The target is an F-box associated domain-containing protein from Caenorhabditis, possibly a single domain of it. Its site combines a helical patch, neighbouring strands and flanking loops, and a 70-residue helical minibinder meets it through helices 2 and 3. Every structure and outcome here is a computed view of the interface, and none is a laboratory measurement.

Target sequence: MRLDTITLTEQDLIQFLHKWISNEAYHNLETLSIYTEHRINIDLIRQAIEFEEYDPSHPEKRPADYRIDQSYVSSTPITLYLNQDFVEIKRITDGKRAFLALGPFDFDLLVHKD

Starting binder: HRRSRISLRDAEIVLEAFLKEPDQDPDEILEKMKDFFNELAEKAENEEELEEARRFSSQTLVQFIRSFNQ

Backbone model:
């Protein structure tokens, strides 16, 4: 089998998330979506960050959905539902919220616009 | 079935072009890269071209993240 793409690693994502959480970088980021053909071990990433799971008994604690008006993954606006697939992380310097979906083949980070 | 033909070198070449602009912070570079990716997706004439644009965009983003993590 020939690899003709760069391979995303768990460490790449962990360091990216740490930089956003610490506000070291990505200060104005709104959304980021990365698609990979190689399975990533999401448990390693979950172990490296602090997050809050979705609480279905208290759906009012987060927005029900997230709208992306411009996205490089689609030519039209996208509405994503902030369900159990998303965990919540917070930027430590200002408490800015973001919703993170970790799949074995994709990575979505949605910074809350409040 | 579909797969990307975008090589690692192609993504590196695009990233290098964005990084050659002096005095840009990573937030500005990322925003310009996302604008470029949006244009690629808009030019896609079918699902196969859109998927290729998405894969190229993701590979370029991974390269960017790695270079900035250094």

Each candidate is made from the best design so far and compared with it. Target residues are always marked as such; all others are the binder's.

Assuming the L15→I/I65→L candidate were built, would it bind the target better than the starting design?

Result: Most likely, yes; binding is predicted to improve, and both replacements carry forward. Position 15, in helix 1, stays off the interface, while position 65, in helix 3, rests against target F16 before and after. Leucine branches farther from the backbone and generally suits a helix better, but the contacts explain little and neither replacement can take sole credit.

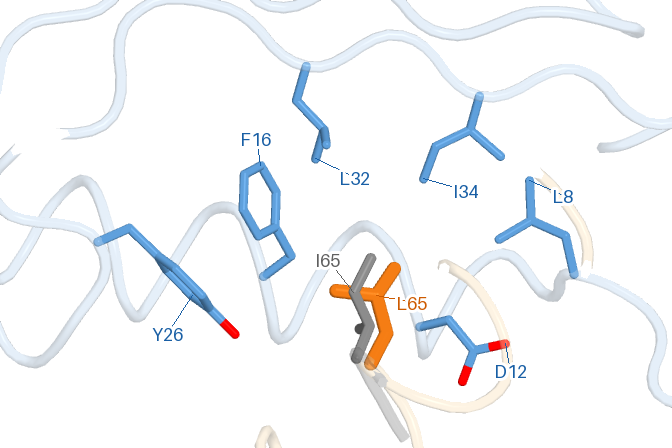
I65→L near target F16, Y26 and L32, with the old side chain gray, the new one orange and target residues blue. Only one of the repeated predictions is pictured each time, with dashes for its possible hydrogen bonds; some don't hold up in repeat predictions, and the text doesn't count them.

What effect would you predict for I15→Y/D27→N on complex formation?

Result: Complex formation is predicted to be strongly disfavoured, with no reliable placement of the binder. In helix 2, D27 lies against target Y26 and H27 and hydrogen-bonds to their backbone. Asparagine keeps the size but loses the charge, which may weaken that grip. A bulky tyrosine at 15 could also disturb the binder's fold.

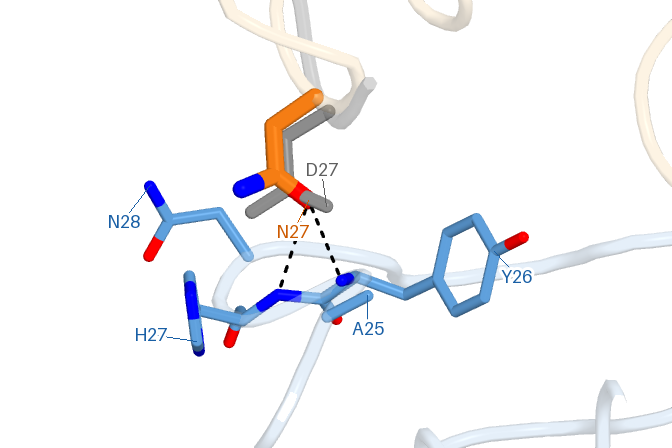
D27→N beside target A25, Y26, H27 and N28.

After P26→F/D27→P, does the binder bind more or less avidly?

Result: Far less avidly, the prediction suggests, and no dependable complex emerges. The binder's P26 only grazes target A25 and Y26, whereas D27 bonds to that loop's backbone. A proline side chain cannot make those hydrogen bonds, though moving the proline along helix 2 may do harm too.

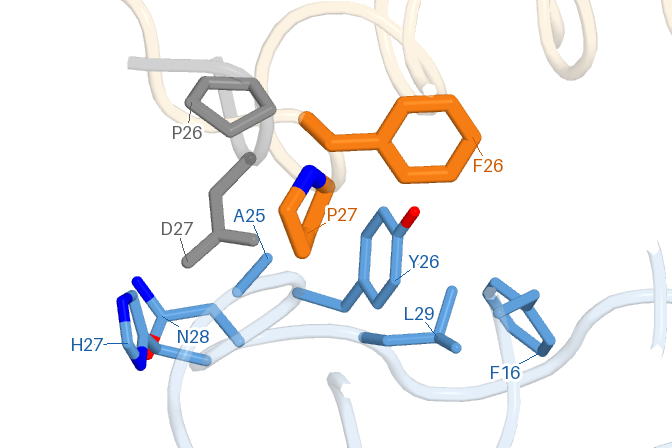
P26→F/D27→P beside the target loop from A25 to L29.

Suppose the budget covers only candidates that improve binding. Does A41→N qualify?

Result: It doesn't; predicted binding is flat, so alanine stays. In helix 2, A41 just brushes target S71 and Y72. Asparagine sits more fully against both, and N38 and E42 gain hydrogen bonds to target S71. Extra contact need not bring a net gain.

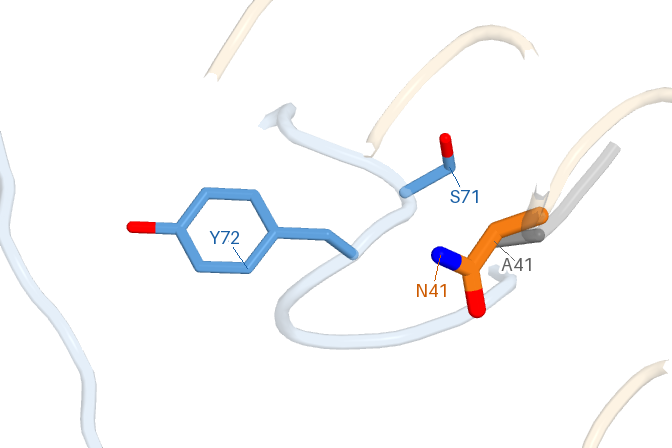
A41→N beside target S71 and Y72.

If the K34→F candidate were built, would it beat the best design so far?

Result: Most likely, yes; it is predicted to bind better and is kept. In helix 2, K34 hydrogen-bonds to the backbone of target T31 and leans on target Y72. Phenylalanine gives up the bond but touches both target L29 and Y72, while E42 gains a hydrogen bond to target S71. Covering this hydrophobic patch seems worth more than the polar link.

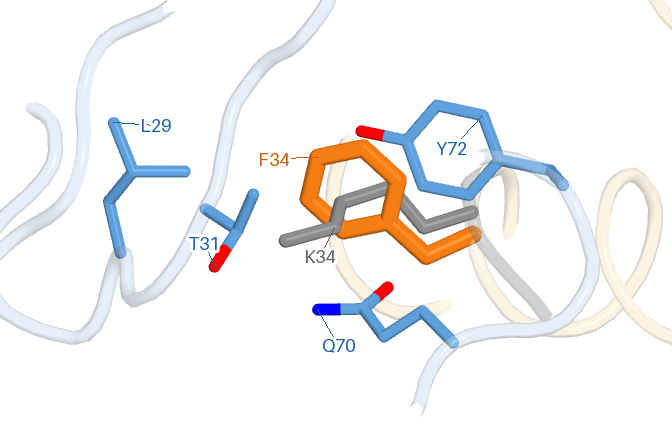
K34→F among target L29, T31, Q70 and Y72.

Predict how Q59→M affects complex formation.

Result: Complex formation is predicted to be disfavoured, so glutamine stays. Q59, in helix 3, has only a glancing contact with target D4, and methionine settles against target L3 instead. That hydrophobic pairing looks reasonable, and the contacts do not explain the decline.

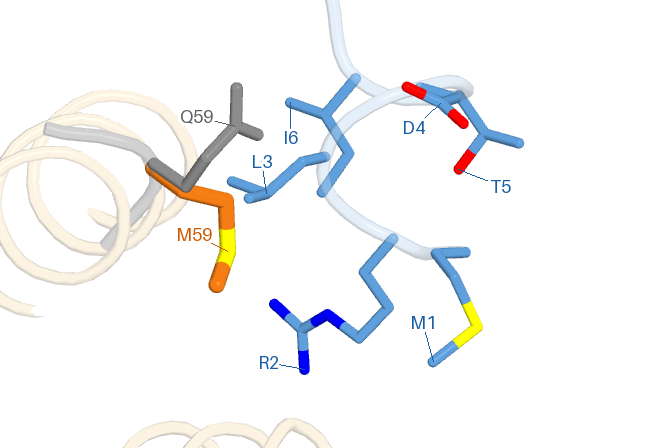
Q59→M beside target M1 to I6, including L3 and D4.

With F34→A/R55→Q, is binding more or less avid?

Result: Much less avid in the prediction, which finds no convincing bound arrangement. Alanine is too short to cover target L29 and Y72 as F34 does. In helix 3, neutral glutamine cannot reproduce R55's salt bridge with target E37. Either loss, or both, could be responsible.

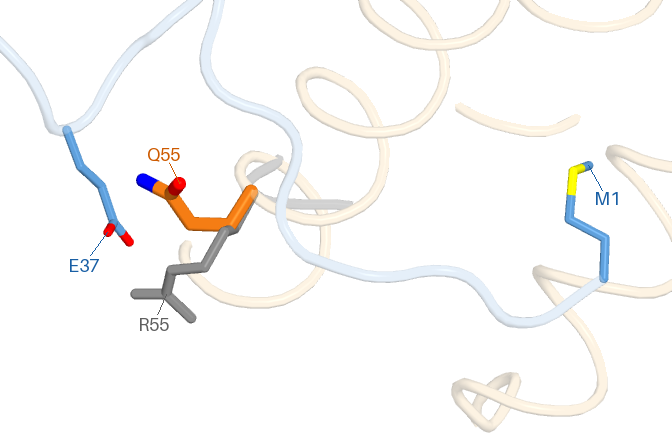
R55→Q near target M1 and E37.

Only improved binding earns a place in the budget. Does R9→I/F56→I qualify?

Result: No; computed binding is about level, and neither replacement is kept. Position 9, in helix 1, stays clear of the target. In helix 3, isoleucine loses the contact F56 makes with target L3. R55's salt bridge also disappears, while R54 gains a hydrogen bond to the backbone of target V73. The lost contacts appear dispensable, or at least replaceable.

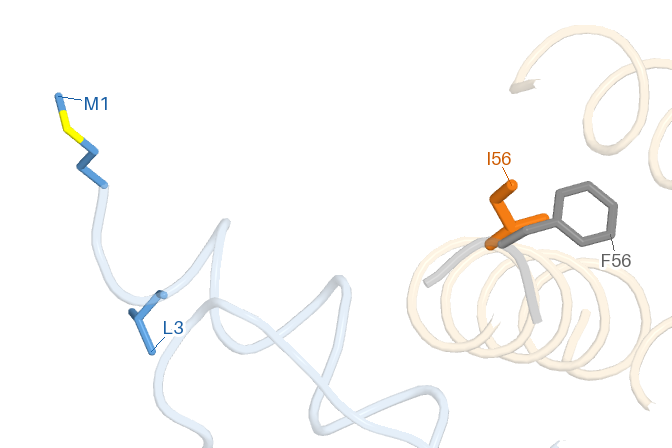
F56→I near target M1 and L3.

Were N38→S/L65→W built, would it outdo the best design so far?

Result: Probably not; it is predicted to fall far short, without a trustworthy pose. N38, in helix 2, nestles against target Q70 and S71 and hydrogen-bonds to the backbone of target S71 and Y72. Serine may be too short for this, and tryptophan may overfill L65's place against target F16. The two effects cannot be separated.

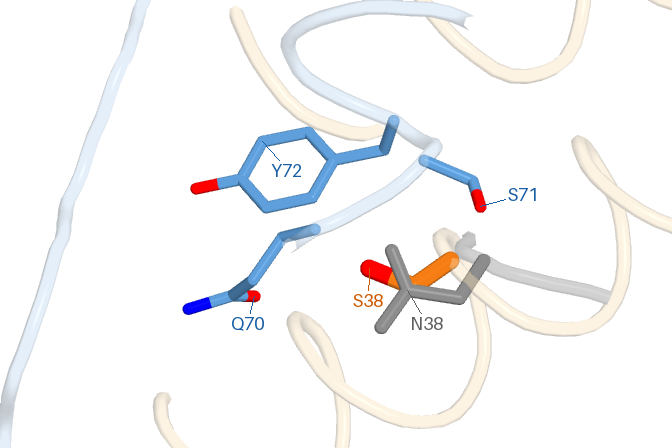
N38→S, laid onto the earlier design's pose, beside target Q70, S71 and Y72.

What do you predict for complex formation after F34→Y/N38→K?

Result: It is predicted to be heavily disfavoured. Tyrosine keeps target Y72 but trades the contact with target L29 for a hydrogen bond to the backbone of target T31. Lysine loses N38's backbone bonds and only skims target Y72, while A41 and E42 let go of target S71. The hold on this loop seems to loosen, though either replacement may contribute.

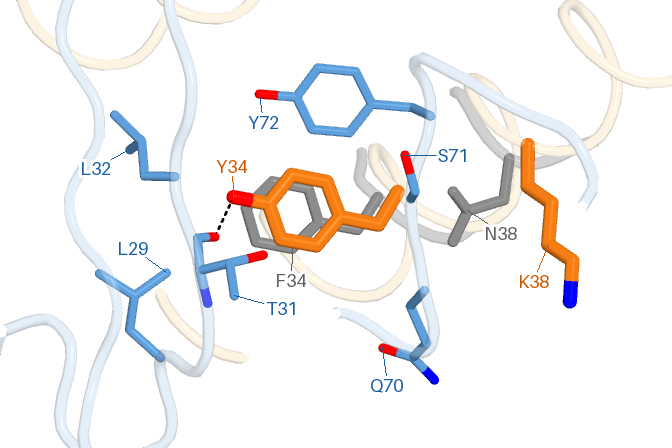
F34→Y/N38→K among target L29, T31, Q70, S71 and Y72.

Does D27→L leave the binder binding more or less avidly?

Result: Far less avidly, by prediction, with no credible docking. Leucine resembles aspartate in shape but cannot hydrogen-bond through its side chain to the backbone of target Y26 and H27. Because it is the only replacement, it shows that position 27 matters in itself, probably as a polar anchor.

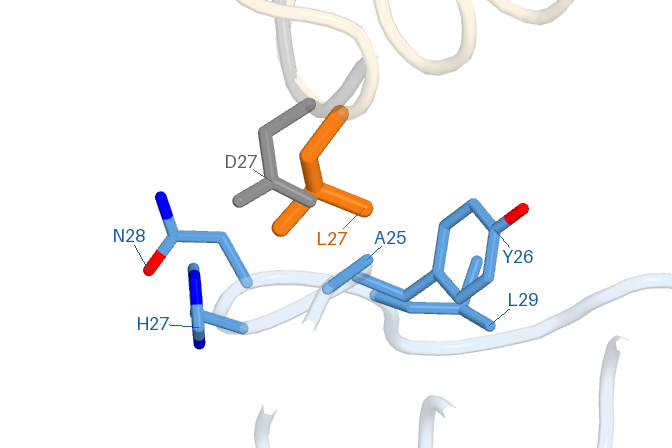
D27→L, laid onto the earlier design's pose, beside target Y26, H27 and N28.

On a budget reserved for better binders, does F34→K/S57→T qualify?

Result: It doesn't; predicted binding goes down. Lysine regains its bond to the backbone of target T31 and loses target L29. In helix 3, threonine presses against target Y72, which serine scarcely reaches. The decline fits the earlier preference for phenylalanine at 34, although threonine's own effect is unknown.

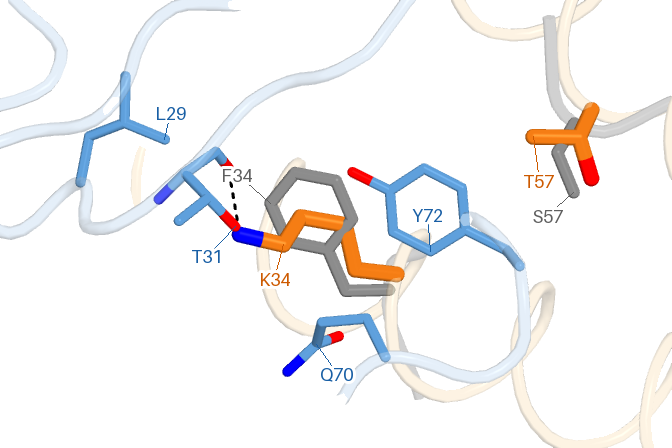
F34→K/S57→T near target L29, T31, Q70 and Y72.

Assuming E51→R/A53→Y were built, would it beat the best design so far at binding?

Result: Most likely, yes; the prediction improves, and both replacements carry forward. Neither helix 3 position has lasting contact with the target, before or after. Elsewhere, F34 reaches target L32 and R54 hydrogen-bonds to target S33, while F56 leaves target L3 and V62 leaves target I6 and L8. The pair may act indirectly, by adjusting how the helices sit.

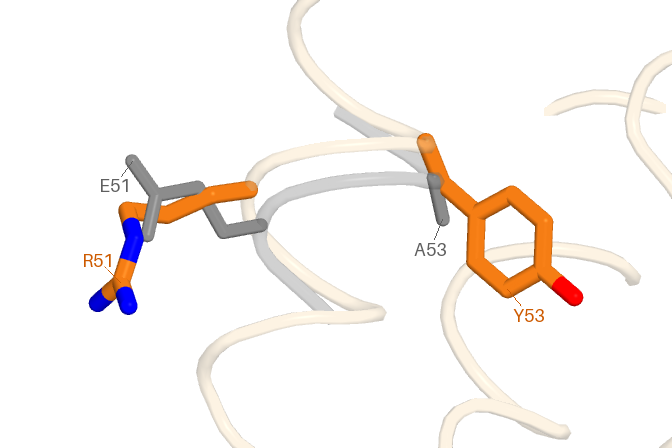
E51→R/A53→Y, with no target residue close enough to be drawn.

Predict the outcome of F37→L/N38→H for complex formation.

Result: Complex formation is predicted to be sharply disfavoured. In helix 2, leucine still touches target Y72 but lacks F37's aromatic face. Histidine keeps the backbone bond to target S71 and loses the one to target Y72; A41's contact and E42's bond with target S71 go too. This loop seems to need a precise fit, though the blame cannot be divided.

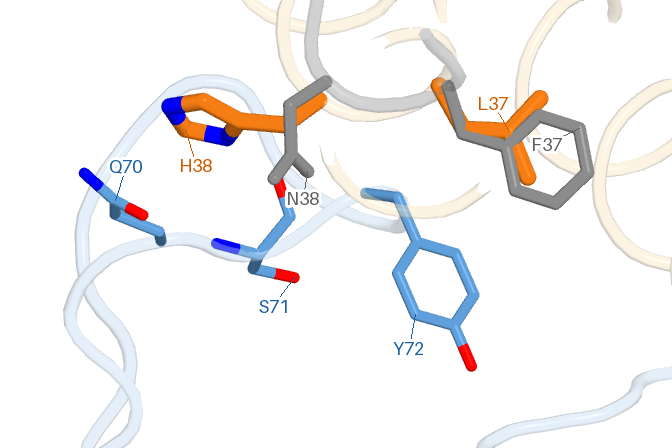
F37→L/N38→H beside target Q70, S71 and Y72.

After A41→R, is the target bound more or less avidly?

Result: Much less avidly, according to the prediction. Alanine sits against target S71. Arginine reaches farther, hydrogen-bonding to the backbone of target S71 and S74 and touching target S75. However, N38 and E42 lose their bonds to target S71, and F34 loses target L32. Since asparagine is tolerated here, the longer, charged side chain may be displacing better contacts.

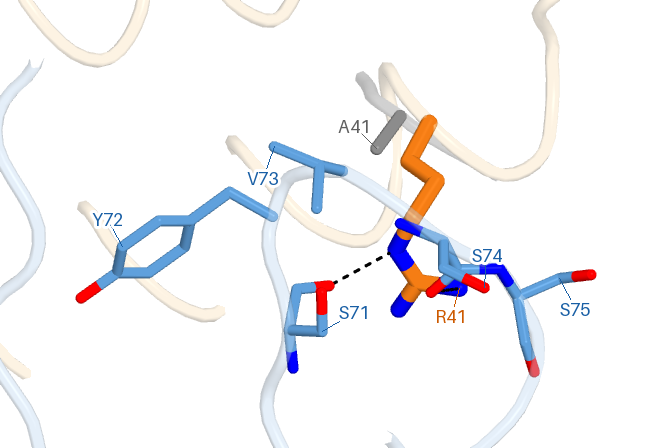
A41→R beside the target stretch from S71 to S75.

If only gains in binding are funded, does D27→S/F68→Y qualify?

Result: No; predicted binding falls steeply, and the binder's placement becomes uncertain. Serine is shorter than aspartate and uncharged, so it may miss the backbone of target Y26 and H27. In helix 3, F68 lies against target K19, A25 and Y26, where an added hydroxyl might not fit. Other results at 27 cast suspicion on serine without clearing tyrosine.

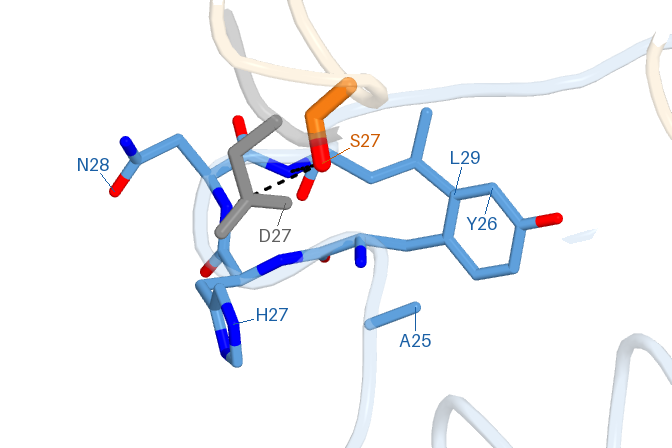
D27→S beside target A25, Y26, H27 and N28.

Would the F37→R candidate, once built, bind better than the best design so far?

Result: Probably not; it is expected to fall well short, with no reliable bound position. Arginine puts a flexible, charged chain where F37's ring meets target Y72. This lone replacement suggests a need for hydrophobic packing here, whether for the interface or the binder's own fold.

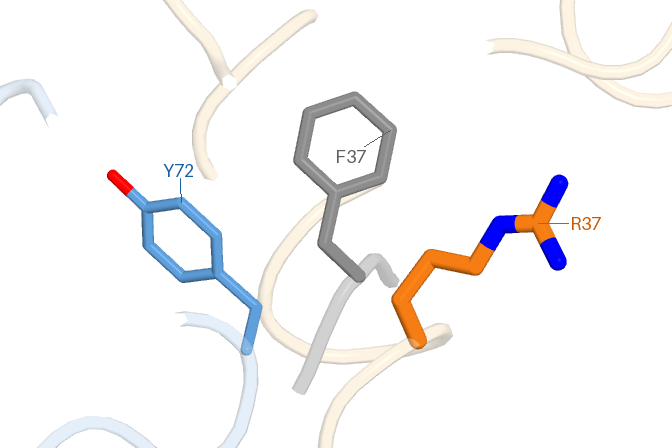
F37→R, laid onto the earlier design's pose, beside target Y72.

How would you expect I13→V to affect complex formation?

Result: It is predicted to be essentially unaffected, so isoleucine stays. Position 13, in helix 1, makes no persistent target contact with either side chain. F34 slips away from target L32 without evident cost, suggesting that this particular contact is not decisive.

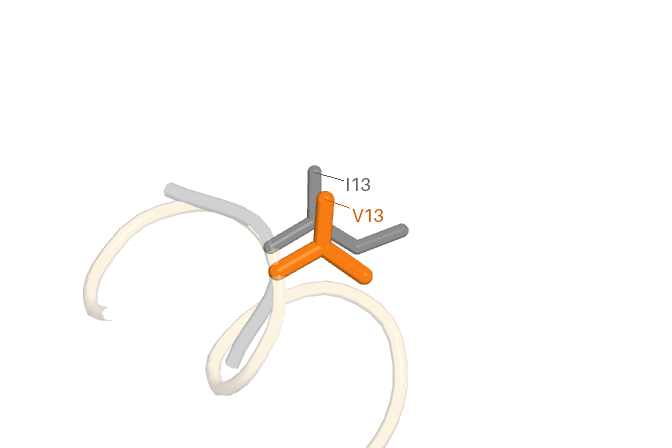
I13→V, with no target residue near enough to be drawn.

The best design overall carries L15→I/K34→F/E51→R/A53→Y/I65→L. It is predicted to bind far better than the starting design, with a confidently modelled interface.

Final binder: HRRSRISLRDAEIVIEAFLKEPDQDPDEILEKMFDFFNELAEKAENEEELREYRRFSSQTLVQFLRSFNQ

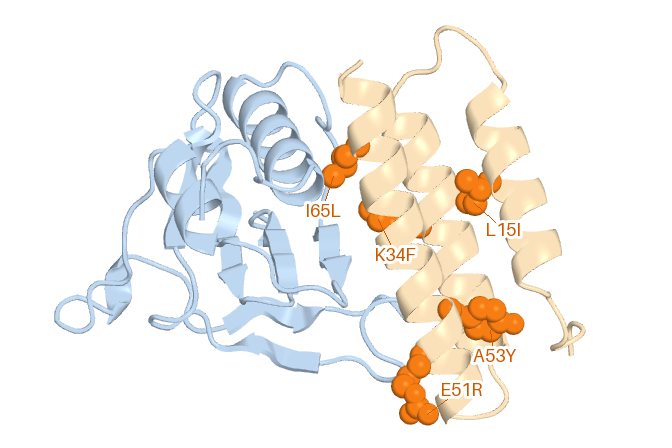
The whole final complex, with the target pale blue, the binder pale orange and side chains that differ from the start as orange spheres.

The predictions favor a binder whose helix 2 holds two target loops. Aspartate at 27 grips the backbone of target Y26 and H27, and every candidate lacking it fares far worse. Phenylalanines at 34 and 37 meet target Y72, with F34 also covering target L29 and L32. Asparagine at 38 bonds to the backbone of target S71 and Y72, although its alternatives appear only alongside other replacements. A compact residue at 41 seems to leave room for this arrangement.

In helix 3, the favored design sets hydrophobic L61 and V62 against target I34, L65 against target F16, and F68 against target Y26. Polar R54 and S58 bond to target S33 and Y35, and R55 and R66 pair with target E37 and D12. None of these is tested by a lone replacement, so their individual importance is less certain.

The predictions argue against leucine at 27, lysine at 34, arginine at 37 or 41, and methionine at 59. Above all, they favor keeping the backbone hydrogen bonds at 27 and 38 and the aromatic cover of target Y72 over reaching for additional contacts.